The target is a PilZ domain-containing protein from Paenibacillus, and the binder is a 113-residue nanobody.

Target sequence: MSVNNKRSFFRVEFQHPLCAELKIIDYEVIDPESKIVKAALVNLSAGGARFYTASPLPEEDHLLVELKFTAMGKEYKPVGTIARSILPEEGHYEYSAQFSLDETDTAALTGMLNQMSVKLRKTPVLTGCSFCTDEDLIGFKPL

Starting nanobody: QVQLVESGGGLVQPGRSLRLSCAASGYTIRNANVAWYRQAPGKQRELVASIIFRQYTVYADSVKGRFTISRDNGKNTVYLQMNSLKPEDTAVYYCNVGNNKYWGQGTQVTVSS

Structure prediction before any mutation:
Amino acid sequence: MSVNNKRSFFRVEFQHPLCAELKIIDYEVIDPESKIVKAALVNLSAGGARFYTASPLPEEDHLLVELKFTAMGKEYKPVGTIARSILPEEGHYEYSAQFSLDETDTAALTGMLNQMSVKLRKTPVLTGCSFCTDEDLIGFKPL
Amino acid sequence: QVQLVESGGGLVQPGRSLRLSCAASGYTIRNANVAWYRQAPGKQRELVASIIFRQYTVYADSVKGRFTISRDNGKNTVYLQMNSLKPEDTAVYYCNVGNNKYWGQGTQVTVSS
Repeated sequence: MSVNNKRSFFRVEFQHPLCAELKIIDYEVIDPESKIVKAALVNLSAGGARFYTASPLPEEDHLLVELKFTAMGKEYKPVGTIARSILPEEGHYEYSAQFSLDETDTAALTGMLNQMSVKLRKTPVLTGCSFCTDEDLIGFKPL
Repeated sequence: QVQLVESGGGLVQPGRSLRLSCAASGYTIRNANVAWYRQAPGKQRELVASIIFRQYTVYADSVKGRFTISRDNGKNTVYLQMNSLKPEDTAVYYCNVGNNKYWGQGTQVTVSS
């Protein structure tokens, strides 16, 4: 994380996680079903996201992923690389992804996040966004 | 080596409150998923409340607005504040940490006139 970089992108911290579909783009993955996992986004910017998964991602340098989510009625699919992984003892996993967006996509995502942040001041969830349901969140806790 | 000790259960009248505690030893709860489950006689164990991803709470529909899960990382303890108790809340309550890895022995809560 570039915590001291004032040129970092505008970042939204979610009070309620935004659910995304994480697709592993690197086809060296042996099991195709392991290429797609659910991710709970806890923050998001045009430069990246921090999120949790219930299952570990492959431990590969520069793992390429796509994060698909819906926000304010539109689907977003930024592509990036896993920049950090944390394997906590509780059996769920925290990651950061660093997005590689061109200027058009950067502006679009930043503009959406600015609009979203204004609306999120009034409510922790919004219609037209893929915020995790309670059922989604329970699914991150194995039986 | 890991122990979870629940306390705070008892017999109470409907509408009253109880606070359950779960003291953990041999396992640090700071970054763990933590939960309370309950089981009534003859029924399957059900999730009551959980804290996941360090900070996000999830509640069963039957307890939303009445129960609050919390933890104190300094005391390595999980709590369940149970308000407006109903007879249907009668059950043994179990503390759980580590995604169902470690369980306490349970504490009885009985809500009866």

The site on the target combines a helical stretch (D134, L137, I138, F140), strand residues (A40, V42, Y52) and loops (F14 to P17, E90 to H92, K141 and P142). Numbering runs sequentially along each chain and follows no antibody scheme. All structures and binding outcomes here come from computer models, not from measurements. Each mutant is made from, and compared with, the current lead, initially the starting nanobody.

## Mutant 1

Is the binder improved by A32->Y and Y56->I? A32 in CDR1 grazes target E90, while Y56 in CDR2 hydrogen-bonds to the target's F14 backbone and rests against its H16, P17 and V42.

It appears not; predicted binding worsens. No reliable pose emerges, so the loss of the well-placed tyrosine is only a plausible cause.

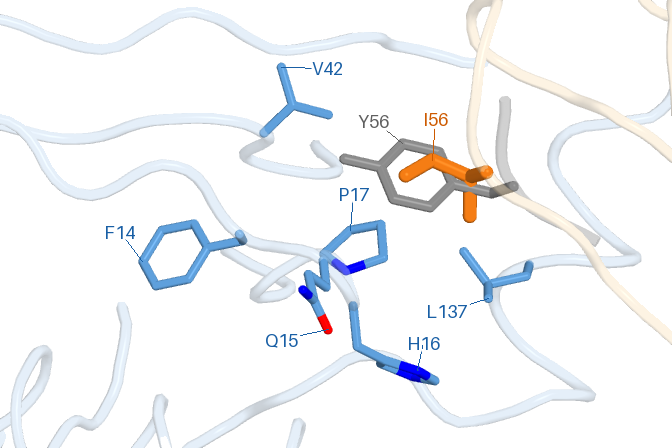
Y56->I is shown near target F14, H16, P17 and V42, with the old side chain gray, the new one orange and target residues blue. In every panel, a dashed line is a polar contact in that particular model; the text follows the consensus of the predictions, so the two can differ.

## Mutant 2

Would A32->K and F53->I be worth keeping? A32 only brushes target E90, but F53 in CDR2 nestles among target A40, Y52, H92 and F140.

No, modelled binding declines. The new contacts are uncertain, though isoleucine may fill this largely aromatic patch less well than a flat ring does.

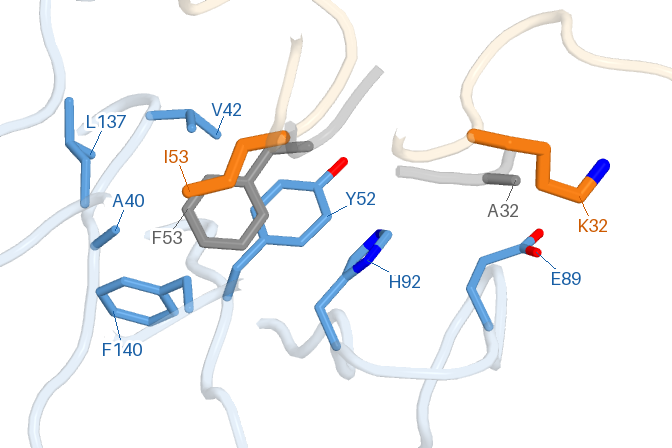
F53->I and A32->K are shown with target A40, Y52, H92 and F140.

## Mutant 3

What impact do Y27->F, A35->I and N99->I have? In CDR1, Y27 and A35 lightly touch target E90 and K141 respectively, and in CDR3, N99 leans on target P142.

Predicted binding strength decreases. All three swaps make the binder more hydrophobic near charged target loops, which may be a poor match, but the geometry is too uncertain to tell.

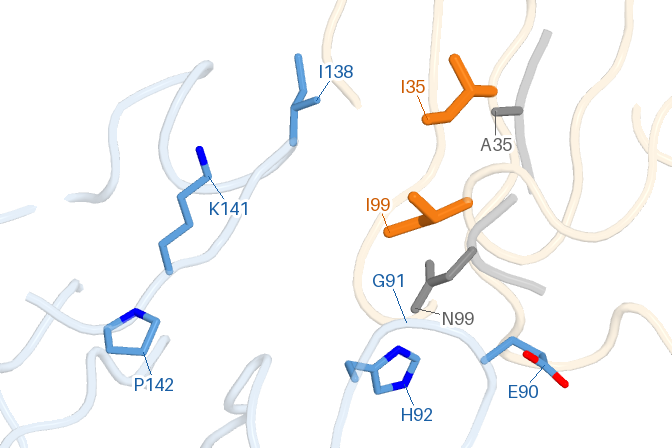
N99->I and A35->I appear with target E90, K141 and P142.

## Mutant 4

Are F53->P and R54->E bad news? F53 sits against target A40, Y52, H92 and F140. Its CDR2 neighbor R54 hydrogen-bonds to target Y52 and forms a salt bridge with target E94, but lies near the target's positively charged R50.

Yes, binding is expected to weaken. The mutant cannot be placed with confidence. Proline removes the aromatic ring and constrains the backbone, and either could hurt, as could the charge reversal beside it.

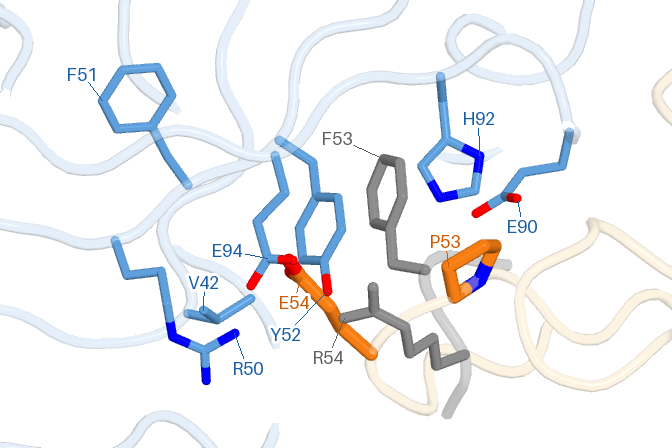
F53->P and R54->E are laid onto the current lead's pose, near target R50, Y52, H92 and E94.

## Mutant 5

How is binding affected by Y56->S and G98->H? Y56 lies along the target's F14 to P17 loop and V42, while G98 in CDR3 skims target E90.

Negatively, by prediction. There is no dependable structure to inspect, but serine is probably too short to cover the surface that tyrosine does.

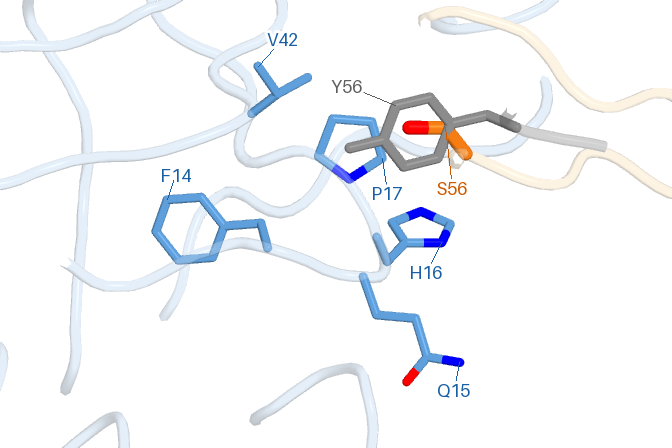
Y56->S is shown beside target F14, Q15, H16, P17 and V42.

## Mutant 6

Is the binder improved by A35->Q and N100->K? A35 just reaches target K141. N100 in CDR3 hydrogen-bonds to the backbone of target P142 and L143, and rests on the latter.

It appears not; computed binding worsens. The pose is unresolved. Lysine might forfeit those hydrogen bonds or be repelled by target K141, though its effect cannot be separated from the glutamine's.

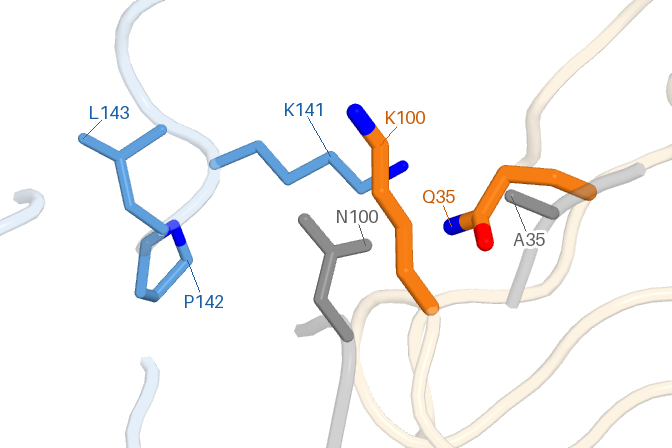
N100->K and A35->Q appear with target K141, P142 and L143.

## Mutant 7

Would R54->L, G98->E and N99->D be worth adopting? R54 interacts with target Y52 and E94 near target R50, G98 grazes target E90, and N99 contacts target P142.

No, predicted binding declines. No trustworthy contacts are available, but two new acids near target E90 could well be repelled by it.

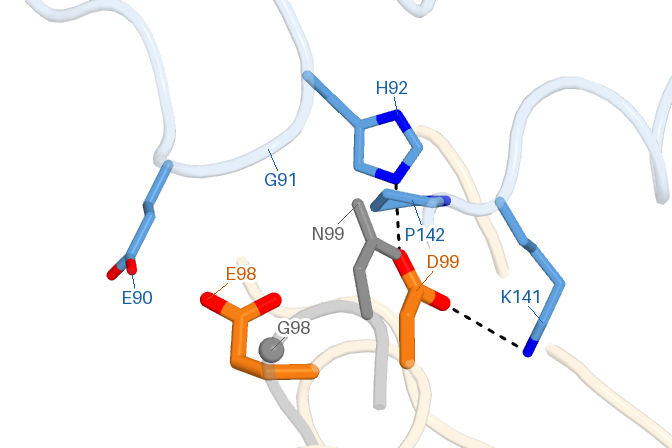
N99->D and G98->E are shown with target E90, H92, K141 and P142.

## Mutant 8

Are R54->P and Y56->F bad news for binding? R54 has polar links to target Y52 and E94, and Y56 bonds to the target's F14 backbone while covering its H16, P17 and V42.

Yes, modelled binding is weaker, and the starting nanobody remains the current lead. The bound arrangement is unclear. Phenylalanine keeps the ring, so the missing hydroxyl or a CDR2 loop distorted by proline may be responsible.

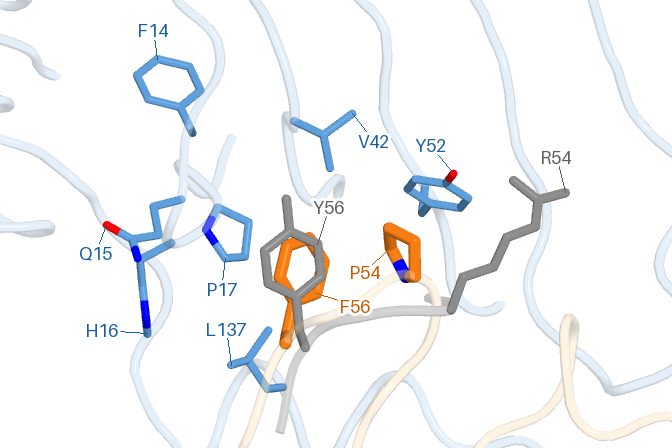
Y56->F and R54->P appear with target F14, H16, P17, V42 and Y52.

## Mutant 9

What impact do N33->D and R54->S have? N33 in CDR1 hydrogen-bonds to target H92. R54 engages target Y52 and E94, with the like charge of target R50 close by.

Predicted binding strength increases greatly, and this mutant becomes the current lead. D33 keeps the bond to target H92, while S54 makes no lasting contact, so the arginine's salt bridge is dispensable here. Binder N99 gains a hydrogen bond to target K141, and binder K64 and N100 settle against target D134 and P142 respectively. The binder's acidic D61 no longer sits close to target D134. Reduced charge repulsion may explain the gain, but neither swap can be credited alone.

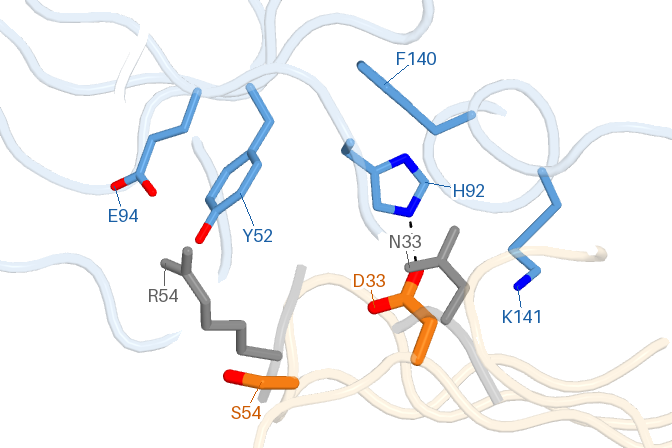
N33->D and R54->S are shown with target Y52, H92, E94 and K141.

## Mutant 10

How is binding affected by T57->P and G98->R? T57 in CDR2 has no consistent contact with the target, and G98 only skims target E90.

Positively, in the prediction, and both swaps join the current lead. R98 lies against target E90, while P57 stays out of steady contact. Binder S50 gains a hydrogen bond to target K141, although K64 loses its close fit against target D134, and N100 its hold on target P142. A long, positive side chain plausibly suits the acidic E90, and proline may help by stiffening CDR2.

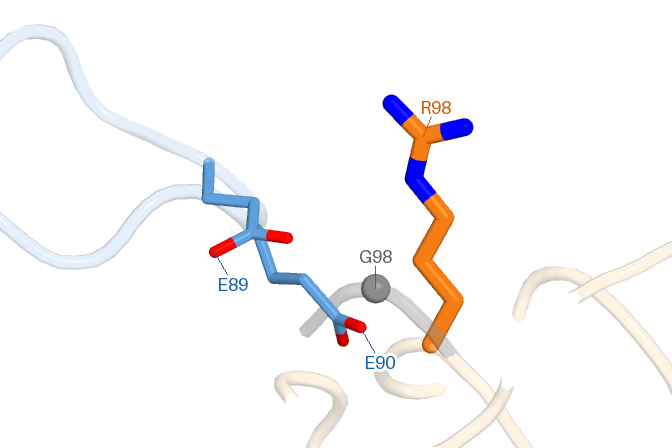
G98->R is shown beside target E89 and E90.

## Mutant 11

Is the binder improved by I52->Q and N100->Y? In the current lead, I52 of CDR2 rests against target K141, and N100 brushes target P142 and L143.

It appears not; predicted binding worsens sharply. No convincing pose is found. Polar glutamine may be a poor substitute for isoleucine's hydrophobic contact, and the bulky tyrosine may add to the cost.

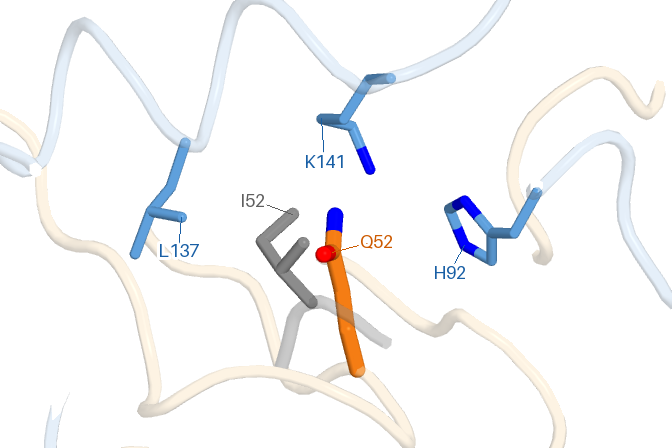
I52->Q is laid onto the current lead's pose, near target H92, L137 and K141.

## Mutant 12

Would D33->T and V58->R be worth keeping? D33 hydrogen-bonds to target H92, and V58 in CDR2 fits against the target's helical D134, L137 and I138.

No, computed binding declines steeply. The interface cannot be modelled reliably. Despite the nearby acid, arginine is probably too long and polar for valine's place, and threonine may not preserve the bond to target H92.

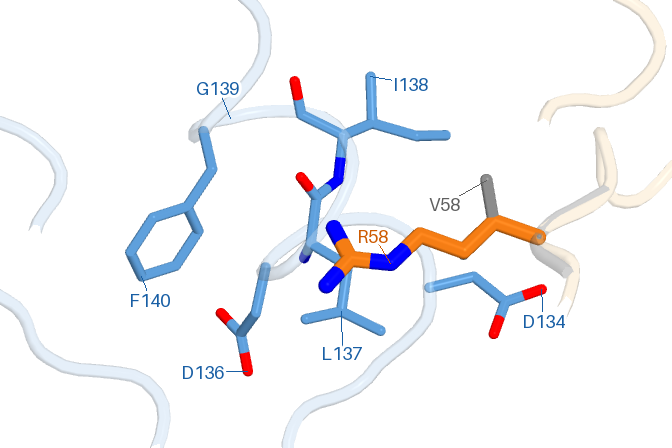
V58->R is laid onto the current lead's pose, near target D134, L137 and I138.

## Mutant 13

What do F53->L and Y59->N do to binding strength? F53 contacts target A40, Y52, H92 and F140, and Y59 in CDR2 makes a backbone hydrogen bond to target D134.

It is predicted to fall a long way. L53 still meets target Y52 and H92 but misses A40 and F140, and N59 merely grazes target D134 and I138. Binder Y27 and S50 lose hydrogen bonds to target E90 and K141 respectively, and Y56 loses touch with target Q15. Leucine seems to underfill the aromatic patch, though either swap could drive the wider loosening.

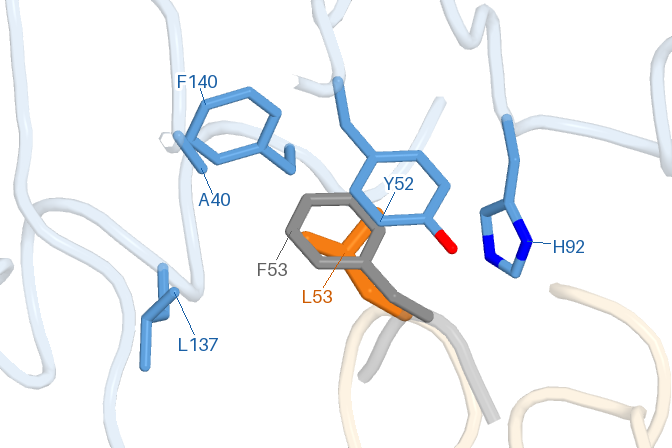
F53->L is shown among target A40, Y52, H92 and F140.

## Mutant 14

Are S50->E, I52->M and N100->Y bad news? In CDR2, S50 hydrogen-bonds to target K141 and I52 leans on the same lysine, while N100 lightly touches target P142 and L143.

Yes, binding is expected to be far weaker. Without a credible pose, contacts cannot explain why. Glutamate could in principle pair with the lysine, so its length or the other two swaps may be the trouble.

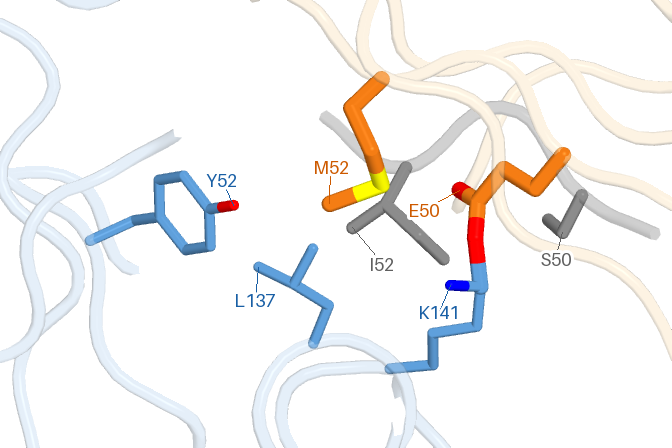
I52->M and S50->E appear with target Y52, L137 and K141.

## Mutant 15

How is binding affected by S50->W and Y56->L? S50 hydrogen-bonds to target K141, and in the current lead Y56 covers target Q15, P17 and V42.

Very negatively, according to the model. W50 presses on target L137, I138 and K141 without the hydrogen bond, and L56 touches target H16, P17 and L137, giving up Q15 and V42. Binder L47, I52 and Y59 lose their respective interactions with target I138, K141 and D134. The tryptophan may be wedging its neighbors away, while leucine replaces the ring imperfectly.

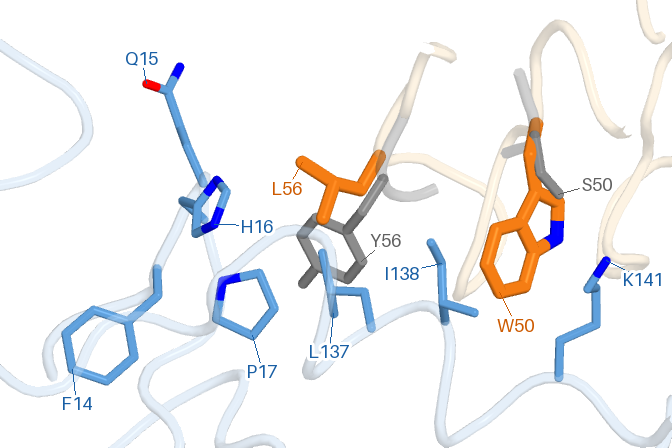
Y56->L and S50->W are shown with target H16, P17, L137, I138 and K141.

## Mutant 16

Is the binder improved by R30->K, A32->I and S50->D? R30 in CDR1 has no stable target contact, A32 grazes target E90, and S50 hydrogen-bonds to target K141.

It appears so; predicted binding improves, and all three swaps are kept. D50 sits against target K141 and forms a salt bridge with it, and binder R98 gains a salt bridge to target E90. Neither K30 nor I32 touches the target steadily. The new charge pairs are a likely explanation, although no swap is tested alone.

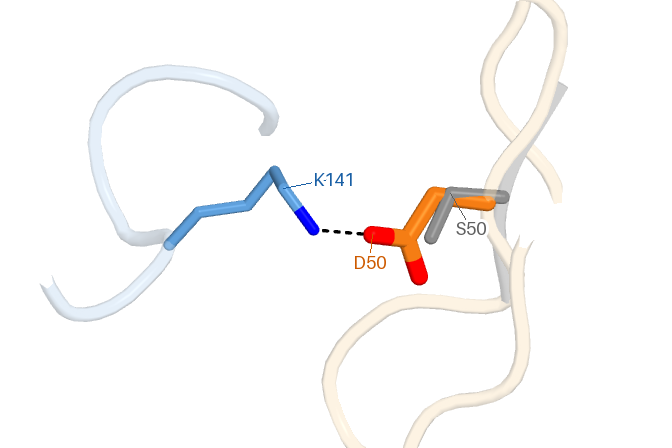
S50->D is shown beside target K141.

## The best design

Which design comes out on top? Mutant 16 does, with a confidently modelled interface and far better predicted binding than the start. It carries R30->K, A32->I, N33->D, S50->D, R54->S, T57->P and G98->R.

Final sequence: QVQLVESGGGLVQPGRSLRLSCAASGYTIKNIDVAWYRQAPGKQRELVADIIFSQYPVYADSVKGRFTISRDNGKNTVYLQMNSLKPEDTAVYYCNVRNNKYWGQGTQVTVSS

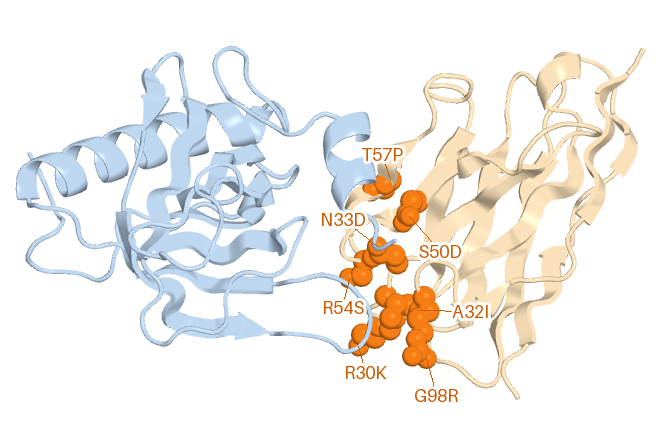
The whole final complex shows the target in pale blue and the binder in pale orange, with side chains that differ from the start as orange spheres.

## What does this target want from a binder?

The predictions favor a hydrophobic center built mainly from CDR2. Aromatic F53 fills the patch of target A40, Y52, H92 and F140, and Y56 covers the target's Q15 to P17 loop and V42. Aliphatic I52, V58 and framework L47 together cover target L137, I138, F140 and K141.

Around that center, they favor complementary charges: a short acid at binder position 50 for target K141, arginine at 98 for target E90, and lysine at 64 for target D134. Binder D33, Y59 and N99 add hydrogen bonds to target H92, D134 and K141 respectively. A small, neutral serine serves at position 54, where arginine sits near a like charge.

The predictions argue against removing the rings at binder positions 53 and 56, putting polar side chains at 52 or 58, adding bulk at 50 or 100, and placing acids near target E90. Because every mutant combines swaps, each of these preferences remains an inference.